A tyrosine on one of the target's helices stood out at this site, offering both an aromatic ring to lie against and hydrogen bonding. The target was a peptidoglycan-binding domain-containing protein from Nocardiopsaceae, possibly just one domain of it, and the binder was a nanobody. All structures and outcomes here are model predictions, untested by experiment.

Target sequence: MVGLKLNDTGERVKYLQELLTFAGFPPGAIDGVYGARTADAVLDCRRSEGSNATSGNSITGAAAKQILTAFVRRVPR

Starting nanobody: QVQLVESGGGLVQAGASLRLSCAASGSFSWDDVIYMGWYRQAPGKQRELVAAILSRSDFTNYADSVKGRFTISRDRAKNMVYLQMNSLKPEDTAVYYCNFIFLRDGELSQSWGQGTQVTVSS

Predicted complex (target, then binder):
């Protein structure tokens, strides 16, 4: 999912949206469209992990790690 | 019901290599798997993430202490997940556990293996 960005579409975007939803940062619909709501969810998720990021418009390696960490924290035991 | 069984652990000297295997059995679909990971727990310490792979992407994540030395991989046809561990150090001594996380019908669940002991002597 590293390299996904605003306006991208497809199954990798749906997967990102699933991870964000279960991490507690729902991007709206899991529709496979990297829109503004997905970008906002990415930014919120990154900030919850202590990031100083100012934009959720793309998925960097750091963003992917932060999203994964938030997701794993929320998996039921 | 999914059963995970780790193997490949043992006693080795520092600098050696080991390859851990996690065999998944039982009824499951790879379409339901969202995450696969290797964790480890040393005596008196909390379980920590070692390496993870996201099922539907090319993203892998490693603990800083193992980057460049350990590699996670999978073989979907054989229902296997591997951890290649190179340049082993005494600090890598732990019980290593395999973990799958599933998403099915909007619900998350997970399975863990029983663990395999890795002991690295100096």
């Amino acid at each position: 999912m590293v390299g996904l960005k605003l306006n991208d579409t497809g199954e990798r975007v749906k997967y990102l949206q699933e991870l964000l939803t279960f991490a507690g940062f729902p991007p709206g619909a899991i529709d496979g469209v990297y829109g503004a709501r997905t970008a906002d969810a990415v930014l919120d998720c990154r900030r919850s992990e202590g990031s100083n990021a100012t934009s959720g418009n793309s998925i960097t390696g750091a963003a992917a790690k932060q999203i994964l960490t938030a997701f794993v924290r929320r998996v039921p035991r | 019901q999914v059963q995970l069984v780790e193997s490949g652990g043992g006693l080795v000297q520092a600098g050696a290599s080991l390859r851990l295997s996690c065999a998944a059995s039982g009824s499951f679909s790879w379409d339901d798997v969202i995450y696969m990971g290797w964790y480890r727990q040393a005596p008196g310490k909390q379980r920590e993430l070692v390496a993870a792979i996201l099922s539907r992407s090319d993203f892998t994540n490693y603990a800083d202490s193992v980057k460049g030395r350990f590699t996670i991989s999978r073989d979907r046809a054989k229902n296997m997940v591997y951890l290649q561990m190179n340049s082993l150090k005494p600090e890598d001594t732990a019980v290593y556990y395999c973990n799958f996380i599933f998403l099915r019908d909007g619900e998350l669940s997970q399975s863990w293996g029983q663990g395999t002991q890795v002991t690295v002597s100096s």

Numbering runs sequentially along each chain, without an antibody scheme, and every substitution was made in the nanobody. At the start, binder I34 in CDR1 and L54 through S57 in CDR2 surrounded that tyrosine, target Y15. Binder Y35 and F59 reached the target helix spanning A64 to V75, while CDR3 covered target F22, F71 and V75.

The first mutant, R56Y in CDR2, was predicted to weaken binding relative to the start. The arginine had rested against target Y15 and formed a salt bridge with target E18. With tyrosine there was no reliable pose, suggesting that a rigid, neutral ring was a poor stand-in for a flexible, positive chain.

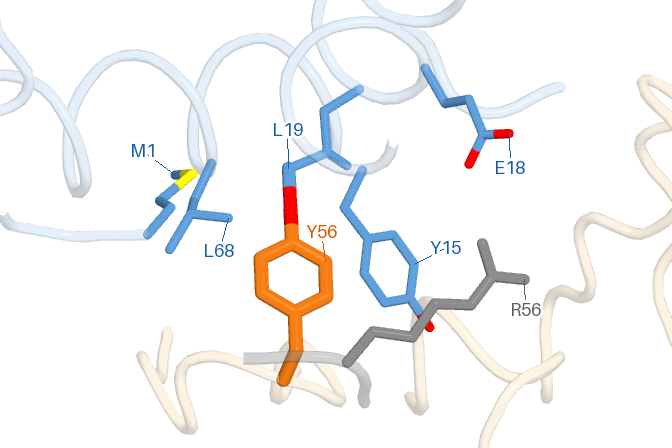
R56Y near target Y15 and E18, with the old side chain gray, the new one orange and target residues blue. In every panel, a dashed line is a polar contact in that particular model; the discussion ignores those that don't recur across predictions.

S57T + G106P + L108Q was also predicted to weaken binding. Binder S57 had touched target Y15, while in CDR3, G106 had grazed target F22 and L108 had covered F22, F71, V75 and P76. The mutant could not be placed with confidence. A polar glutamine on that hydrophobic patch was a plausible cause, but the three substitutions could not be separated.

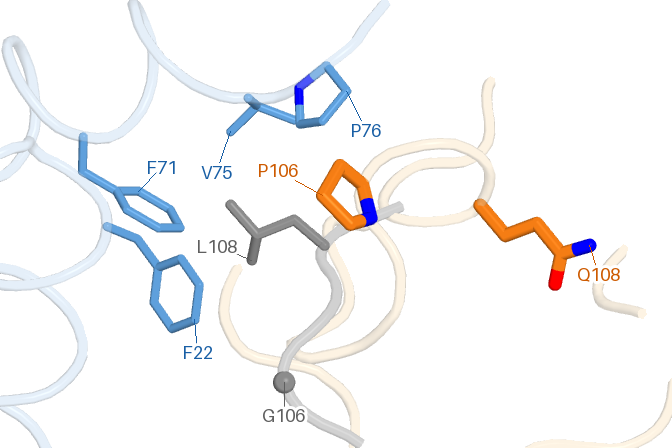
L108Q and G106P laid onto the earlier design's pose, with target F22, F71, V75 and P76.

With S57G alone, predicted binding weakened. Glycine removed the small side chain beside target Y15 and may have loosened CDR2, and the modelled arrangement became uncertain.

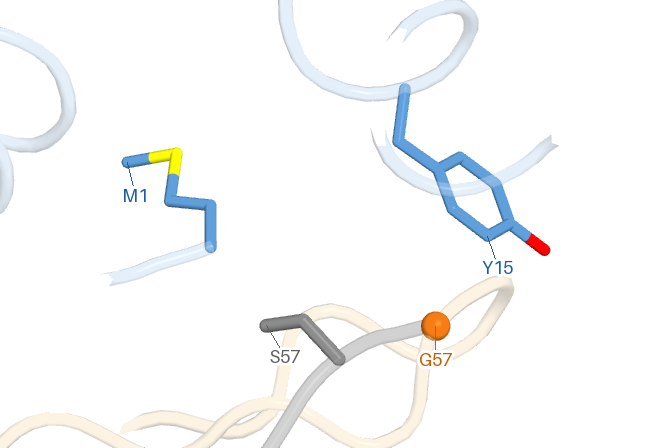
S57G beside target M1 and Y15.

Next door, D58N was predicted to weaken binding. The aspartate had only brushed target M1 and R12, yet its neutral counterpart gave no dependable pose. Such faint contacts did not explain the result.

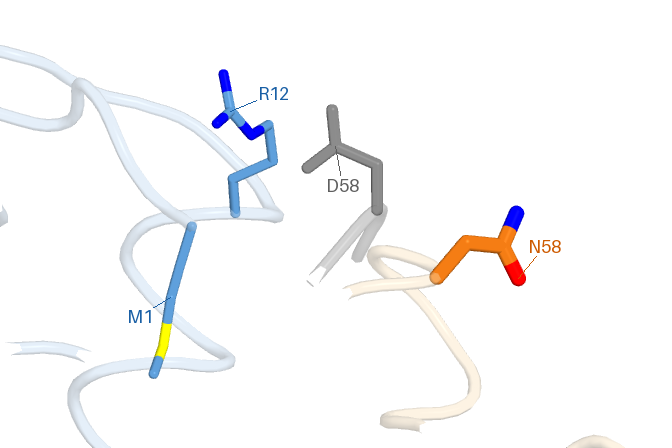
D58N with target M1 and R12.

Y35R in CDR1 weakened binding in the model. The tyrosine had lain on target L68 and V72, nonpolar side chains with little to offer a charged arginine. That mismatch may be why no convincing complex emerged.

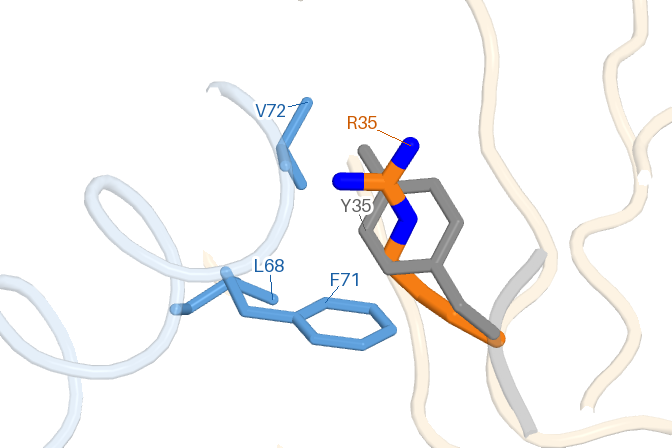
Y35R laid onto the earlier design's pose, with target L68, F71 and V72.

R56K + D58T + S109T was predicted to strengthen binding and became the best design so far. K56 stayed against target Y15 but lacked the arginine's salt bridge to E18, and neither threonine touched the target consistently. Elsewhere, binder Y35 gained target F71 and binder L54 gained target L19, while binder I34 lost L19 and binder L108 lost target P76. The benefit may have come from this repacking, though no single substitution could be credited.

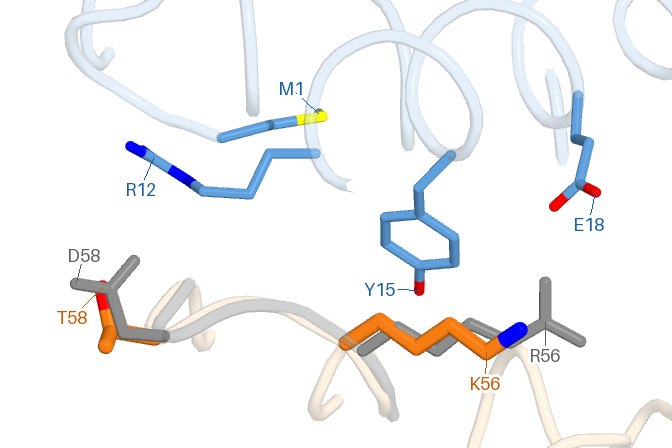
R56K and D58T with target M1, R12, Y15 and E18.

On that new background, L108I was predicted to weaken binding greatly. The leucine had sat against target F22 and V75, and its isomer left the pose unresolved. Isoleucine is just as hydrophobic but branches closer to the backbone, so shape probably mattered here.

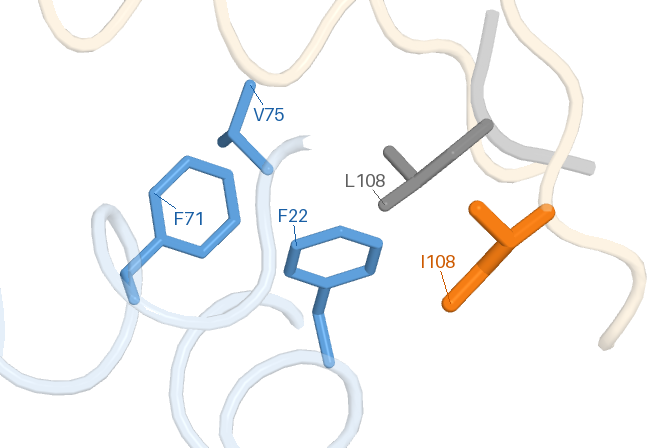
L108I with target F22, F71 and V75.

F59K in CDR2 sharply weakened predicted binding. The phenylalanine had nestled among target V2, A64, K65 and L68, and the lysine mutant had no trustworthy placement. Giving up a broad nonpolar ring and bringing a positive charge near target K65 could both have contributed.

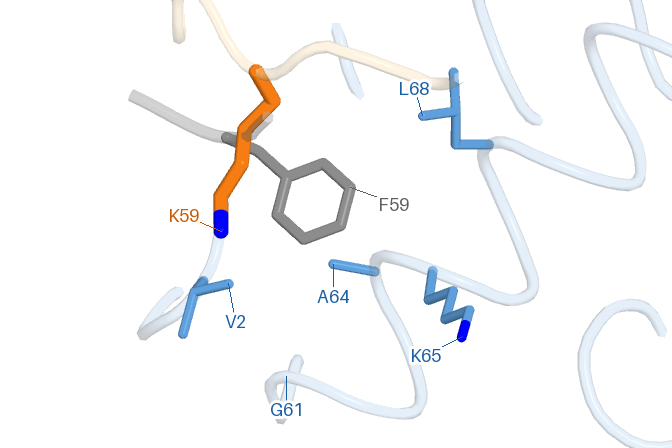
F59K with target V2, G61, A64, K65 and L68.

I101M in CDR3 left predicted binding about the same and was not kept. The pose shifted, with M101 meeting target F22 and P76 where isoleucine had met F71 and V75. Binder Y35 exchanged target L68 and V72 for F22 and V75, binder Y39 gained a hydrogen bond to the backbone of target P76, and binder I34 stopped packing against target Y15. Gains and losses apparently cancelled.

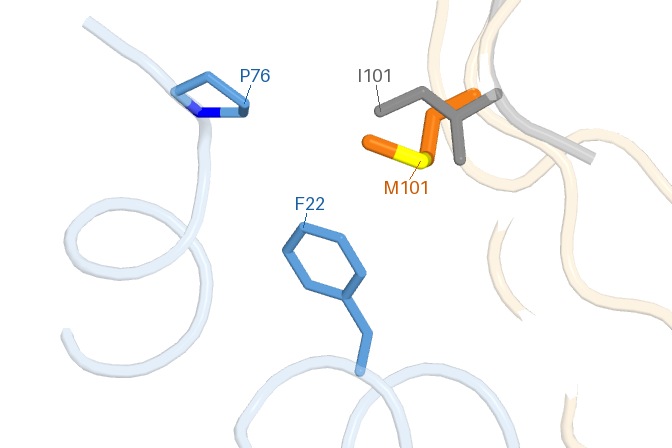
I101M with target F22 and P76, the old binder laid onto the new pose.

M36I in CDR1 was predicted to strengthen binding greatly, making this mutant the best design so far. Neither methionine nor isoleucine held a lasting contact with the target. However, binder K56 gained a salt bridge with target E18 and a backbone hydrogen bond to target Y15, while binder Y35 and N61 let go of target L68. This position usually faces the nanobody's core, so isoleucine may have acted indirectly by reseating the loops.

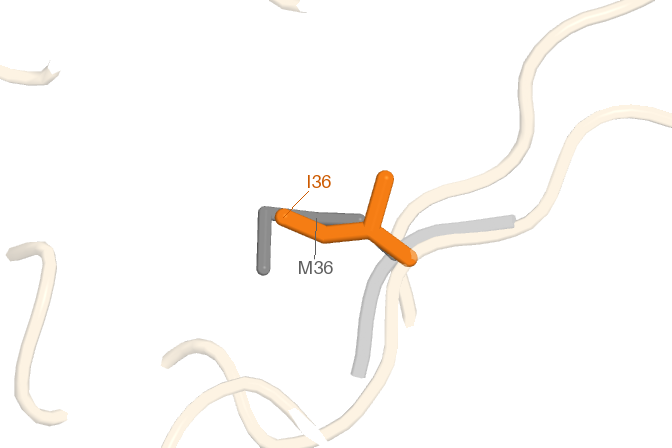
M36I, with no target residue close enough to be drawn.

Adding G106F in CDR3 was predicted to strengthen binding, and it too was carried forward. Where glycine had scarcely reached target F22, the phenylalanine ring met I30 in a target loop. Binder L49, in the framework, also gained target V72, and binder A52 gained target L68. The wider hydrophobic footprint was a likely source of the improvement.

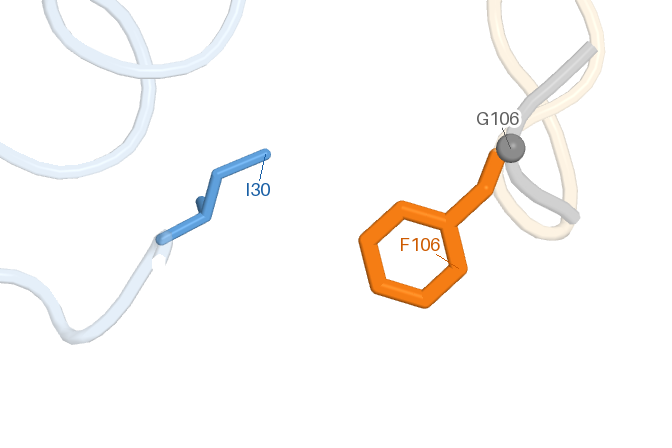
G106F with target I30.

For I34L in CDR1, the prediction was weaker binding than the best design so far. Leucine preserved the backbone hydrogen bond to target Y15 and the packing against Y15 and F71. The losses lay farther away, where binder L49 left target V72 and binder F106 left target I30. The altered branching may have nudged the nanobody enough to lift those edges.

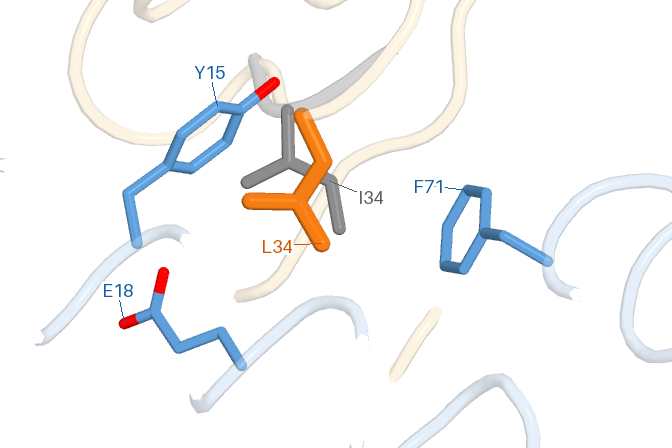
I34L with target Y15, E18 and F71.

L103R in CDR3 was predicted to weaken binding by a wide margin. The arginine formed a salt bridge with target E18 but gave up the leucine's packing on E18 and F22. Binder K56 lost its own bridge to E18, and binder L49 lost target V72. Renewed contacts of binder Y35 and N61 with target L68, and of binder L108 with target F71, did not compensate. In effect, the mutant seemed to sacrifice hydrophobic contact merely to hand E18 a different partner.

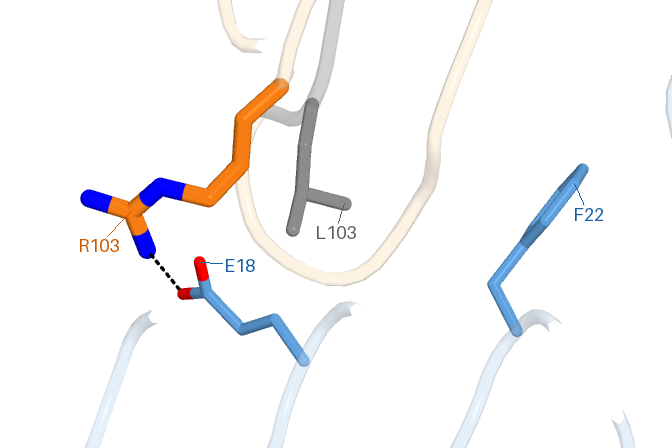
L103R with target E18 and F22.

F59D greatly weakened predicted binding. The ring's contacts with target V2, A64, K65 and L68 gave way to an ill-defined pose, although aspartate might in principle have paired with K65. With both charges faring badly, loss of the ring looked more important than the sign of the charge.

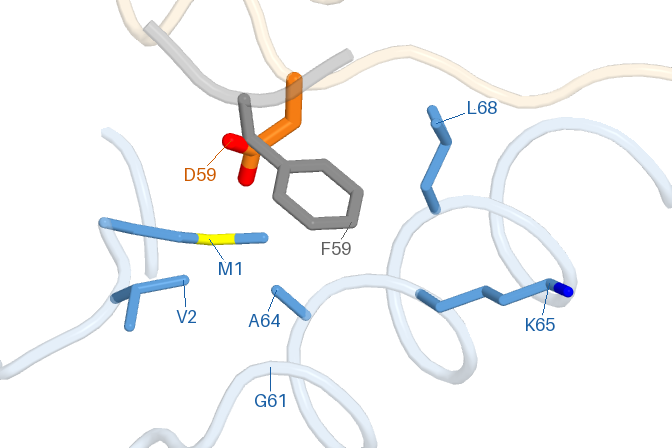
F59D with target M1, V2, G61, A64, K65 and L68.

K56Y was predicted to weaken binding severely. The lysine had packed against target Y15, hydrogen-bonded to it through the backbone and paired with target E18. As with R56Y, the model could not settle on a complex. Since lysine had earlier been accepted without that salt bridge, tyrosine's bulk may have mattered as well as its lack of charge.

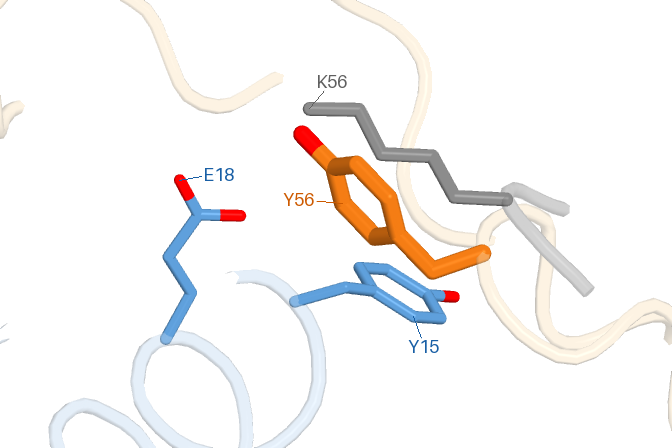
K56Y laid onto the earlier design's pose, with target Y15 and E18.

Y35H brought a large predicted weakening of binding. By then the tyrosine lay against target F71, V72 and P76, and histidine yielded no credible pose. Its smaller, more polar ring presumably suited this nonpolar surface poorly, as arginine had.

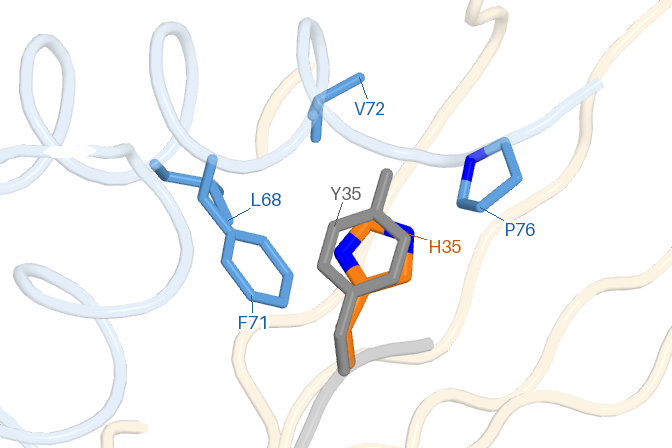
Y35H with target L68, F71, V72 and P76.

F59M was predicted to weaken binding substantially. Methionine kept the position hydrophobic, yet no well-defined complex replaced the one in which phenylalanine touched target V2, A64, K65 and L68. Together with lysine and aspartate, this pointed to a need for the ring's size and flat shape.

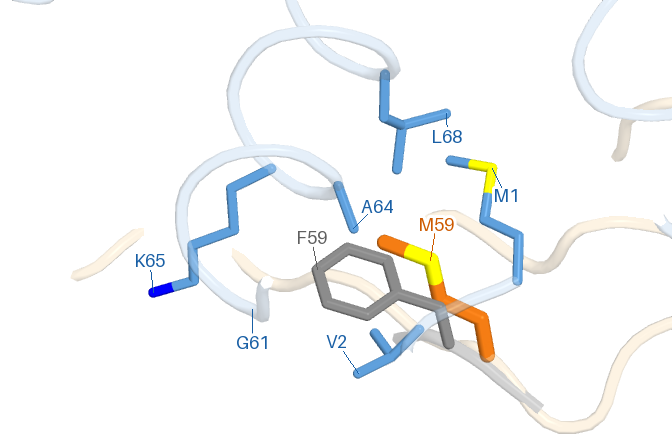
F59M with target M1, V2, G61, A64, K65 and L68.

The best design overall carried M36I + R56K + D58T + G106F + S109T. It was predicted to bind far more strongly than the start, and its interface was modelled with confidence.

Final nanobody: QVQLVESGGGLVQAGASLRLSCAASGSFSWDDVIYIGWYRQAPGKQRELVAAILSKSTFTNYADSVKGRFTISRDRAKNMVYLQMNSLKPEDTAVYYCNFIFLRDFELTQSWGQGTQVTVSS

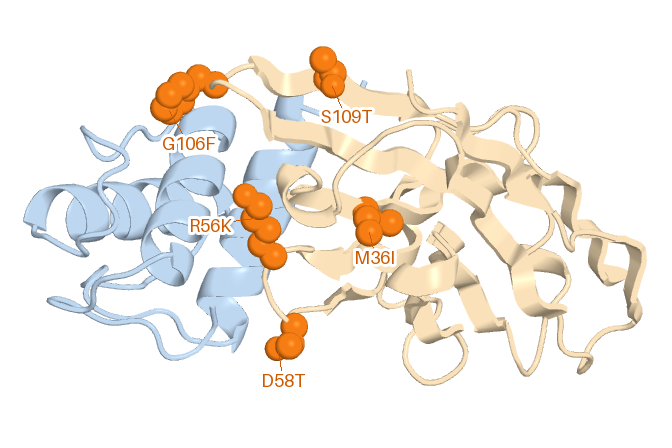
The whole final complex, with the target pale blue, the binder pale orange and side chains that differ from the start as orange spheres.

For this target, the predictions favored a largely hydrophobic, closely fitted binder face. Around target Y15, they favored binder I34 and S57, with a flexible, positive side chain at 56 within reach of target E18. Along the target helix from A64 to V75, they favored the large aromatic rings of binder F59 and Y35. Over target F22 and V75, they favored binder L103 and L108 beside a nonpolar residue at 101, where methionine did about as well as isoleucine. Phenylalanine at binder 106 extended the interface to target I30, and isoleucine at binder 36 helped without a steady contact of its own. The predictions disfavored charge at binder 35, 59 and 103, tyrosine at 56 and glycine at 57. Even conservative changes, such as exchanging leucine and isoleucine at 34 or 108 or putting methionine at 59, were predicted to weaken binding.